Client: What surface does this minibinder cover on the YbjN domain-containing protein from Cytophagia?

Target: MIRALLTFTFIVCTFAAQSQEDVTKKLQNRYLGFLIRESYDPEIDDDGDVEFTYNYETYYITIDANEENFFRIARLESLPLTEKGEIDRAIRICHDITKEKKVAKIYWRNDVIWTSTELLFADADGFEGIFDRAMELTEQAYDEFEEKWNEDN

Starting binder: LEKVRRIIATALAEMRQAIEAARGGGGEAIRQARRKILTTLQEAGRRIFNVLFPEESAELQKRLKRNR

Predicted starting complex, target first:
Amino acid sequence: MIRALLTFTFIVCTFAAQSQEDVTKKLQNRYLGFLIRESYDPEIDDDGDVEFTYNYETYYITIDANEENFFRIARLESLPLTEKGEIDRAIRICHDITKEKKVAKIYWRNDVIWTSTELLFADADGFEGIFDRAMELTEQAYDEFEEKWNEDN
Amino acid sequence: LEKVRRIIATALAEMRQAIEAARGGGGEAIRQARRKILTTLQEAGRRIFNVLFPEESAELQKRLKRNR
């Protein structure tokens, strides 16, 4: 009885893992194909996300096998801070930007500024029609952070 | 080399625009122009680094991804 339960559990877990890998590859190939057609020279990074260069900056498209209709484009920038007052100031600026954006968010965590545009689509291919806009919104949100960060210091 | 030249040309054009936008303005307009110029220079410097040191830039990105 115990051996039959362990065998059944192993088979179910193996099937679920294979299904997740298939969805991951499907999403990766969808974004790679689009980005290659658009001449972005994309790659798969160590996390399995799609990485590409735009305007001399690195951008990512997140791969989430559990949310096929979720689209996220992101960029990450270094901002190392150790003093609480500076950390609080960075977080305040991120909050002030994000509260005014429809689909963009920006935050500071672990010496990183995360900036992203995040969307849900009824059709998983819907990102193609808004890709340029999503990239521009992400770029603009980070540029706004830099301007505010340089303000009064 | 051509990429670096383009980055510099873009930065120069943006700085000229910021200076012109502050022309005849008061102290706040001048402060806004200074902030835009500083941000433009920081942006250009980052992009030039990414072009000239692509392996170092890639290693930095891996570290950022880990830390997020």

Consultant: It covers an acidic surface spanning a helix, several strands and their loops. Binder helix 1 touches target Tyr56, helix 2 runs from target Asn150 toward Glu57, and helix 3 lies over target Tyr60 and Leu76, beside a cluster of aspartates. All structures and outcomes here are computational estimates, and none has been measured.

Client: What does Lys3→Phe/Arg35→Gly/Gln61→Gly/Lys65→Glu do to the binder?

Consultant: The modelled interface deteriorates sharply, and the mutant cannot be placed reliably. Lys65 normally forms salt bridges with target Asp45, Asp47 and Asp49, which would probably repel glutamate. Glycine also removes Gln61's hydrogen-bonding side chain, so no single mutation can be blamed.

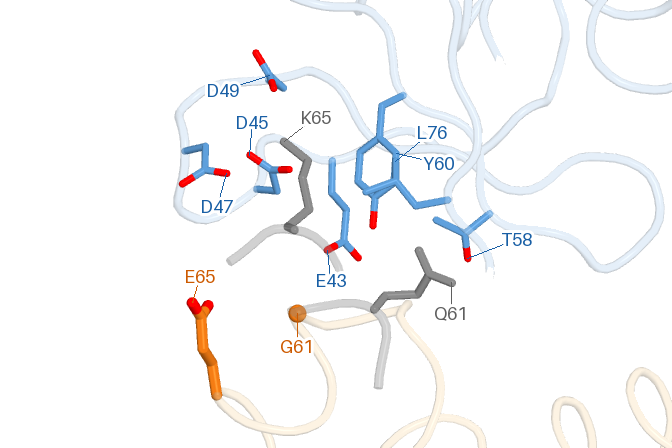
Lys65→Glu/Gln61→Gly overlaid on the starting pose, with old side chains gray, new ones orange, and target residues, including Asp45, Asp47, Asp49 and Tyr60, blue. The close-ups each come from a single predicted structure, whose polar contacts are dashed; the description keeps to bonds found in a majority of the models.

Client: And Glu43→Lys, in helix 2?

Consultant: It comes out ahead in the prediction and becomes the reference, the design on which mutants are built and judged. Glutamate sits near the like charges of target Asp143 and Glu146. Lysine forms a salt bridge with Asp143, apparently turning repulsion into attraction.

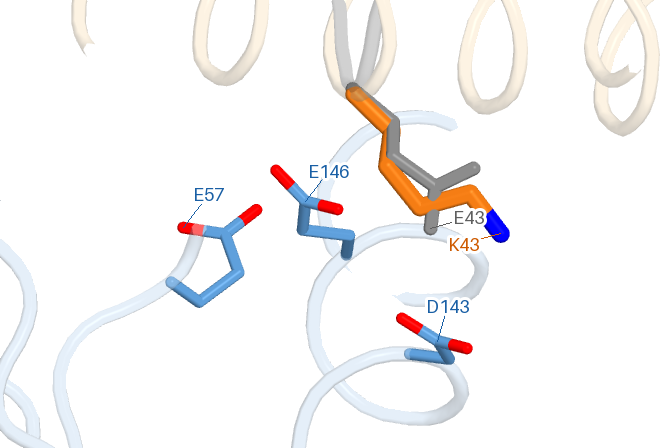
Glu43→Lys beside target Glu57, Asp143 and Glu146.

Client: What about Lys3→Arg/Arg35→Glu/Lys65→Arg?

Consultant: This comes out behind in the prediction. Arg3 still rests against target Tyr56, and Arg65 keeps the aspartate bridges. Glu35, however, puts negative charge against target Glu151, a plausible cost, and binder Lys43 loses its salt bridge.

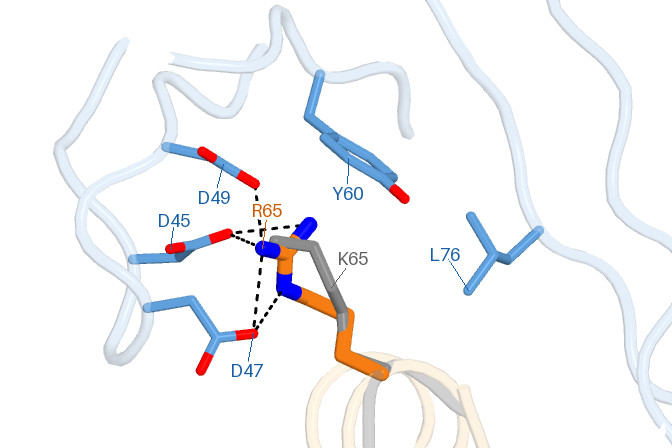
Lys65→Arg with target Asp45, Asp47, Asp49 and Tyr60.

Client: How does Arg35→His/Thr39→Tyr/Arg47→Thr/Arg68→Tyr fare?

Consultant: The modelled interface deteriorates greatly. The terminal Tyr68 gains contacts with target Tyr107 and Val112, but Thr47 lacks arginine's hydrogen bond to the target's Asn55 backbone and its bridges to Glu57 and Glu139. Binder Arg46 also loses its bridge to target Glu77. These helix 2 losses may outweigh the gains.

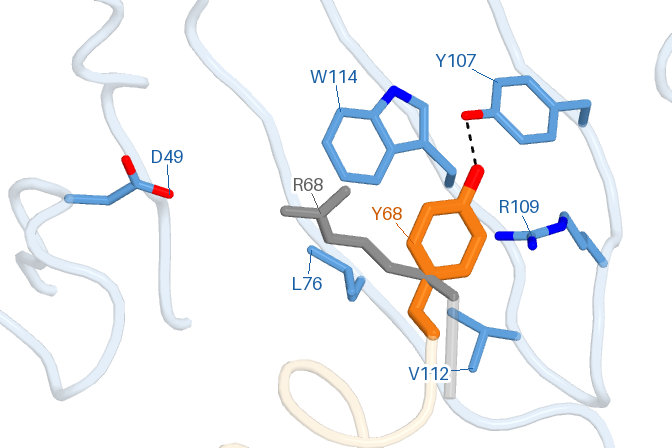
Arg68→Tyr with target Leu76, Tyr107, Arg109, Val112 and Trp114.

Client: And Lys36→Gly alone?

Consultant: The prediction is essentially unchanged, so the reference stays. A salt bridge from helix 2 to target Glu147 disappears, suggesting that this pairing contributes little.

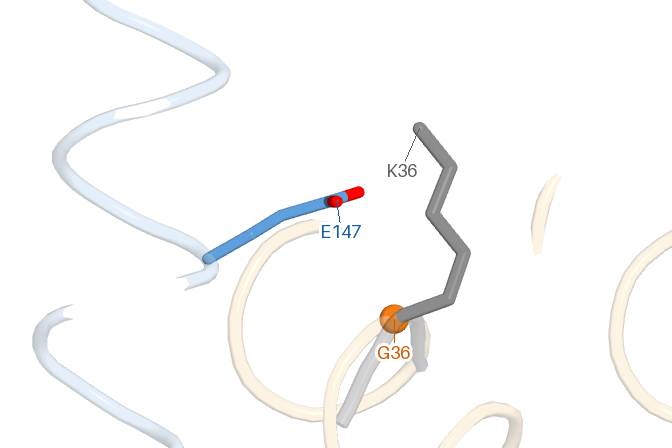
Lys36→Gly beside target Glu147.

Client: What happens with Lys65→Met?

Consultant: The modelled interface deteriorates. Methionine lies against target Tyr60 and Leu76 but, being neutral, cannot bridge to the aspartate cluster. Positive charge seems important here, and a bridge gained between binder Arg68 and target Asp47 does not make up for it.

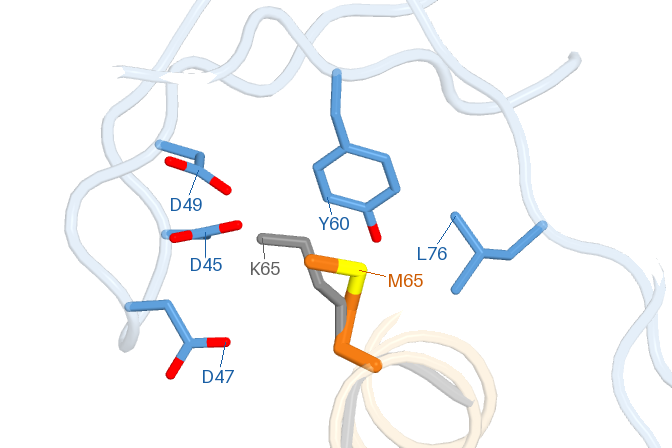
Lys65→Met with target Asp45, Asp47, Asp49, Tyr60 and Leu76.

Client: How about Arg6→Gly/Leu38→Phe/Lys43→Asn/Asn50→Ser?

Consultant: That mutant comes out far behind in the prediction. Asn43 trades the salt bridge with target Asp143 for a hydrogen bond to Glu146. The shorter Ser50 loses hydrogen bonds to target Glu57 and the Tyr56 backbone. Either change could contribute.

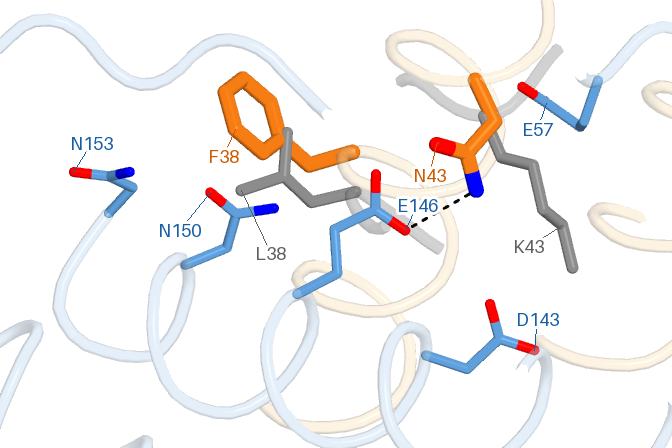
Lys43→Asn/Leu38→Phe near target Asp143, Glu146 and Asn150.

Client: And Gln32→Lys/Arg35→Gly/Phe49→Arg/Asn67→Arg?

Consultant: The modelled interface improves, and all four mutations enter the reference. Arg67, in helix 3, adds a salt bridge to target Asp111 and a hydrogen bond to the Asn110 backbone. Lys32 and Gly35 only graze the target, and Arg49 makes no lasting contact. Arg67 is a likely contributor, though no mutant isolates it.

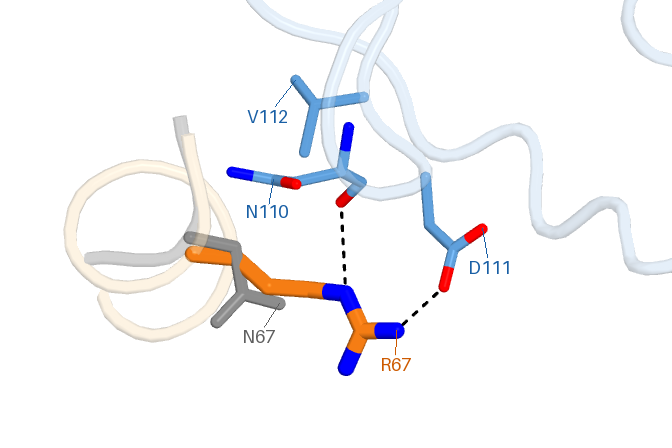
Asn67→Arg beside target Asn110, Asp111 and Val112.

Client: What of Glu28→Ala/Thr39→Ala/Arg47→Lys?

Consultant: It comes out ahead in the prediction and becomes the reference. The contacts do not explain why. Ala39 stays against target Glu146 and Glu147 but loses threonine's hydrogen bonds. Lys47 keeps the bond to the target's Asn55 backbone but loses arginine's salt bridges, and position 28 has no stable contact either way.

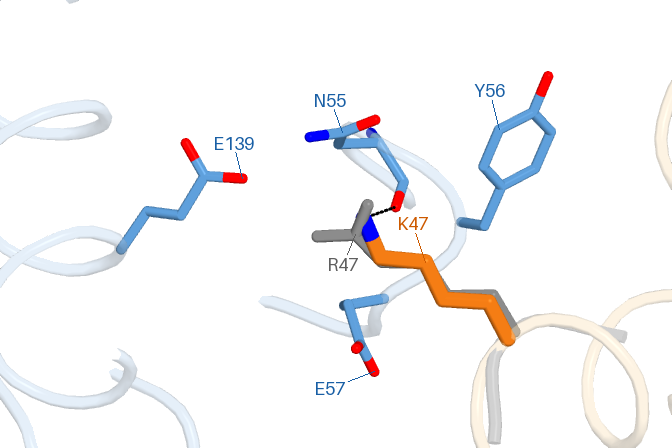
Arg47→Lys with target Asn55, Tyr56, Glu57 and Glu139.

Client: What does Arg68→Ala do?

Consultant: It comes out about level in the prediction and is not kept. Alanine still touches target Leu76 and Trp114, while the backbone hydrogen bond to target Arg109 goes. A long side chain seems dispensable at this terminus.

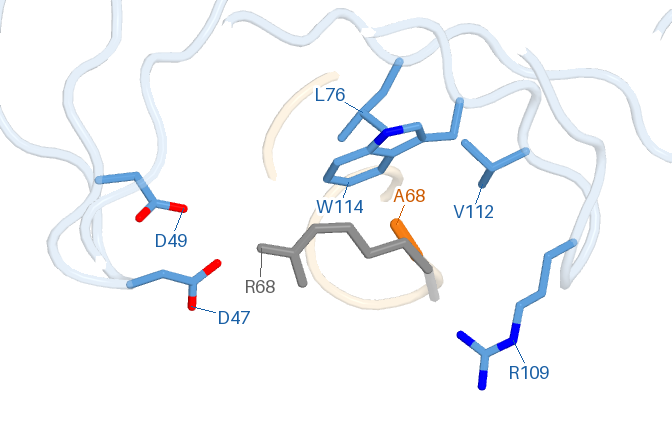
Arg68→Ala near target Leu76, Arg109 and Trp114.

Client: And Ala39→Lys/Lys47→Gly/Lys65→Ala?

Consultant: The modelled interface deteriorates severely, leaving no dependable pose. Glycine removes the side chain lying along target Asn55, Tyr56 and Glu57, and alanine removes the charge facing the aspartates. Losing both footholds is a plausible cause, although Lys39 may also contribute.

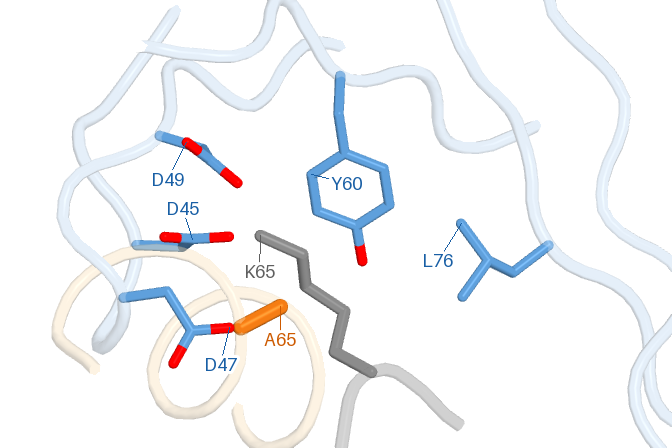
Lys65→Ala overlaid on the reference pose, with target Asp45, Asp47, Asp49 and Tyr60.

Client: How does Arg6→Tyr compare, in helix 1?

Consultant: The modelled interface holds steady, and the reference keeps arginine. Tyrosine settles against target Tyr56, which arginine only brushes, but the extra packing brings no evident benefit.

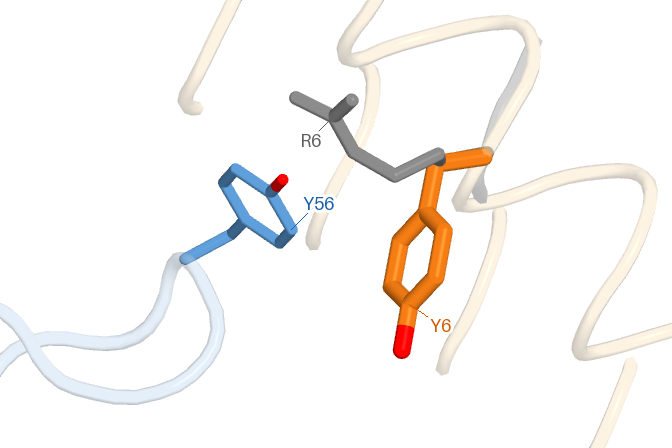
Arg6→Tyr beside target Tyr56.

Client: What about Gly35→Asn/Lys36→Arg/Gln42→His/Gln61→Glu?

Consultant: In the prediction it falls far behind. His42 hydrogen-bonds to target Glu146 instead of Asn150. Glu61 loses the bond to the target's Leu76 backbone, perhaps because it lacks glutamine's amide donor. Binder Arg34 also releases the backbone of target Glu151 and Asn153, so several causes are possible.

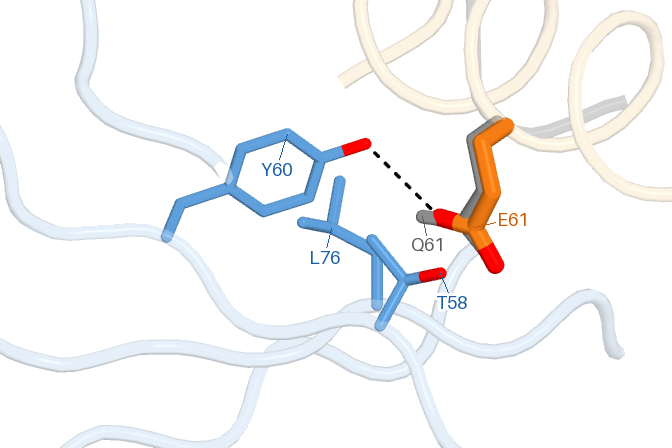
Gln61→Glu with target Thr58, Tyr60 and Leu76.

Client: And Lys36→Asn/Gln61→His/Leu64→Tyr?

Consultant: The modelled interface deteriorates markedly. Asn36 and Tyr64 keep their predecessors' neighbours, whereas His61 loses the hydrogen bonds to target Tyr60 and Leu76. That points toward position 61, though tyrosine's bulk could matter too.

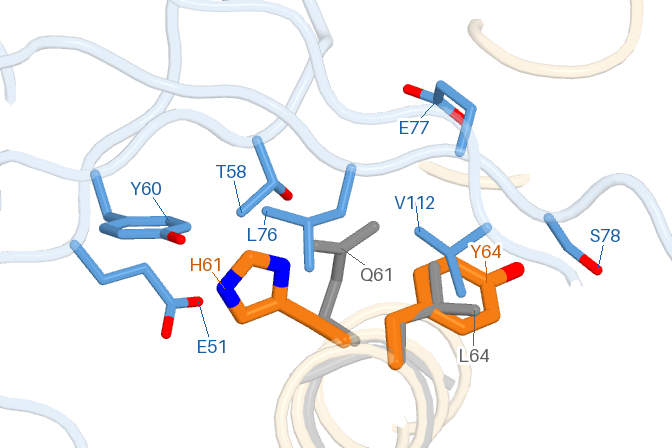
Leu64→Tyr/Gln61→His near target Thr58, Tyr60, Leu76, Glu77 and Ser78.

Client: How does Arg31→His/Gly35→Tyr/Gln42→Tyr/Asn50→Met turn out?

Consultant: It comes out far behind in the prediction. Tyr42 and Met50 still touch the target, but the hydrogen bonds these positions made to its Asn150, Tyr56 and Glu57 vanish, as do those from binder Arg34. Packing may be a poor substitute for these polar links.

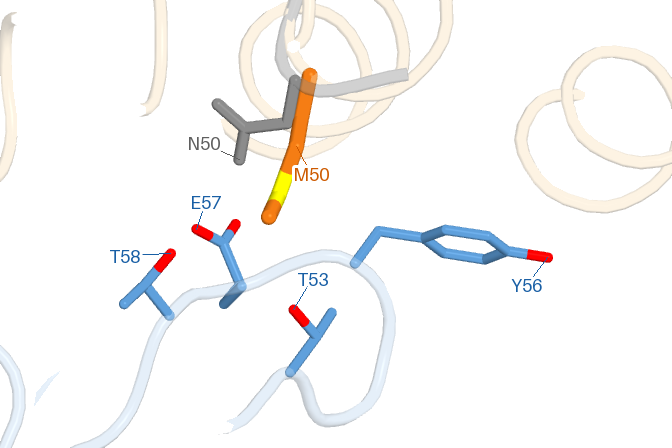
Asn50→Met with target Thr53, Tyr56, Glu57 and Thr58.

Client: And Arg34→Val/Gly35→Tyr/Leu64→Lys?

Consultant: Here the modelled interface deteriorates steeply, and the binder's placement becomes uncertain. Valine cannot reproduce Arg34's side-chain hydrogen bonds, Tyr35 adds bulk, and Lys64 puts charge where leucine nestles against target Leu76, Glu77 and Ser78. Any of these could be responsible.

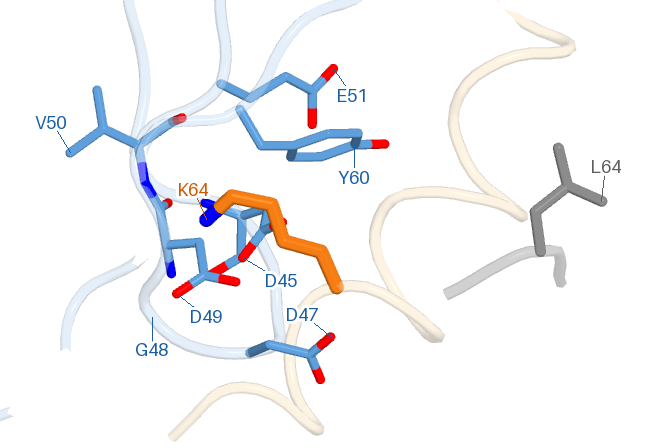
Leu64→Lys overlaid on the reference pose, with target Asp45, Asp47, Asp49, Glu51 and Tyr60.

Client: Which design is best overall?

Consultant: The reference carrying Glu28→Ala/Gln32→Lys/Arg35→Gly/Thr39→Ala/Glu43→Lys/Arg47→Lys/Phe49→Arg/Asn67→Arg. It comes out far ahead of the start in the prediction, with a confidently modelled interface.

Its sequence: LEKVRRIIATALAEMRQAIEAARGGGGAAIRKARGKILATLQKAGRKIRNVLFPEESAELQKRLKRRR

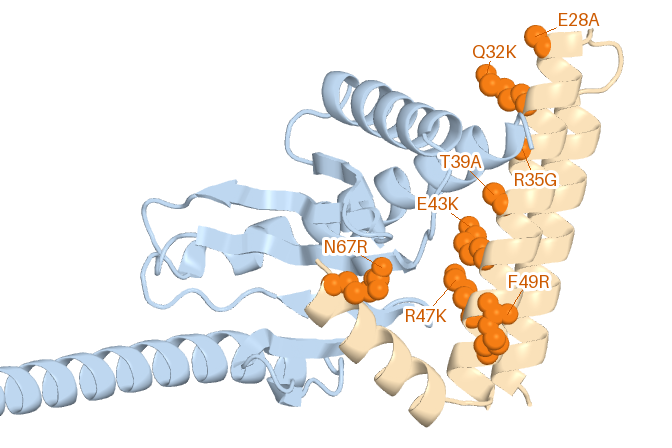
The final complex, with the target pale blue, the binder pale orange, and side chains that differ from the start as orange spheres.

Client: So what does this target want from a binder?

Consultant: The predictions favor well-placed positive charge. Single mutations support binder Lys43 facing target Asp143, and binder Lys65 facing target Asp45, Asp47 and Asp49. With less certainty, combined mutations support binder Arg67 beside target Asp111, and a long basic side chain at 47 reaching target Asn55.

They also suggest keeping the binder's hydrogen-bonding Arg34, Gln42, Asn50 and Gln61, and its hydrophobic Leu64. Binder Arg46 supplies further salt bridges, and Ile7 and Val51 cover target Tyr56, though no mutant tests these three. Small residues suffice at binder positions 35 and 39, while the single changes at 6, 36 and 68 matter little. The predictions argue against placing acidic side chains opposite the target's carboxylates, neutralizing position 65, or trading the amides' hydrogen bonds for bulk.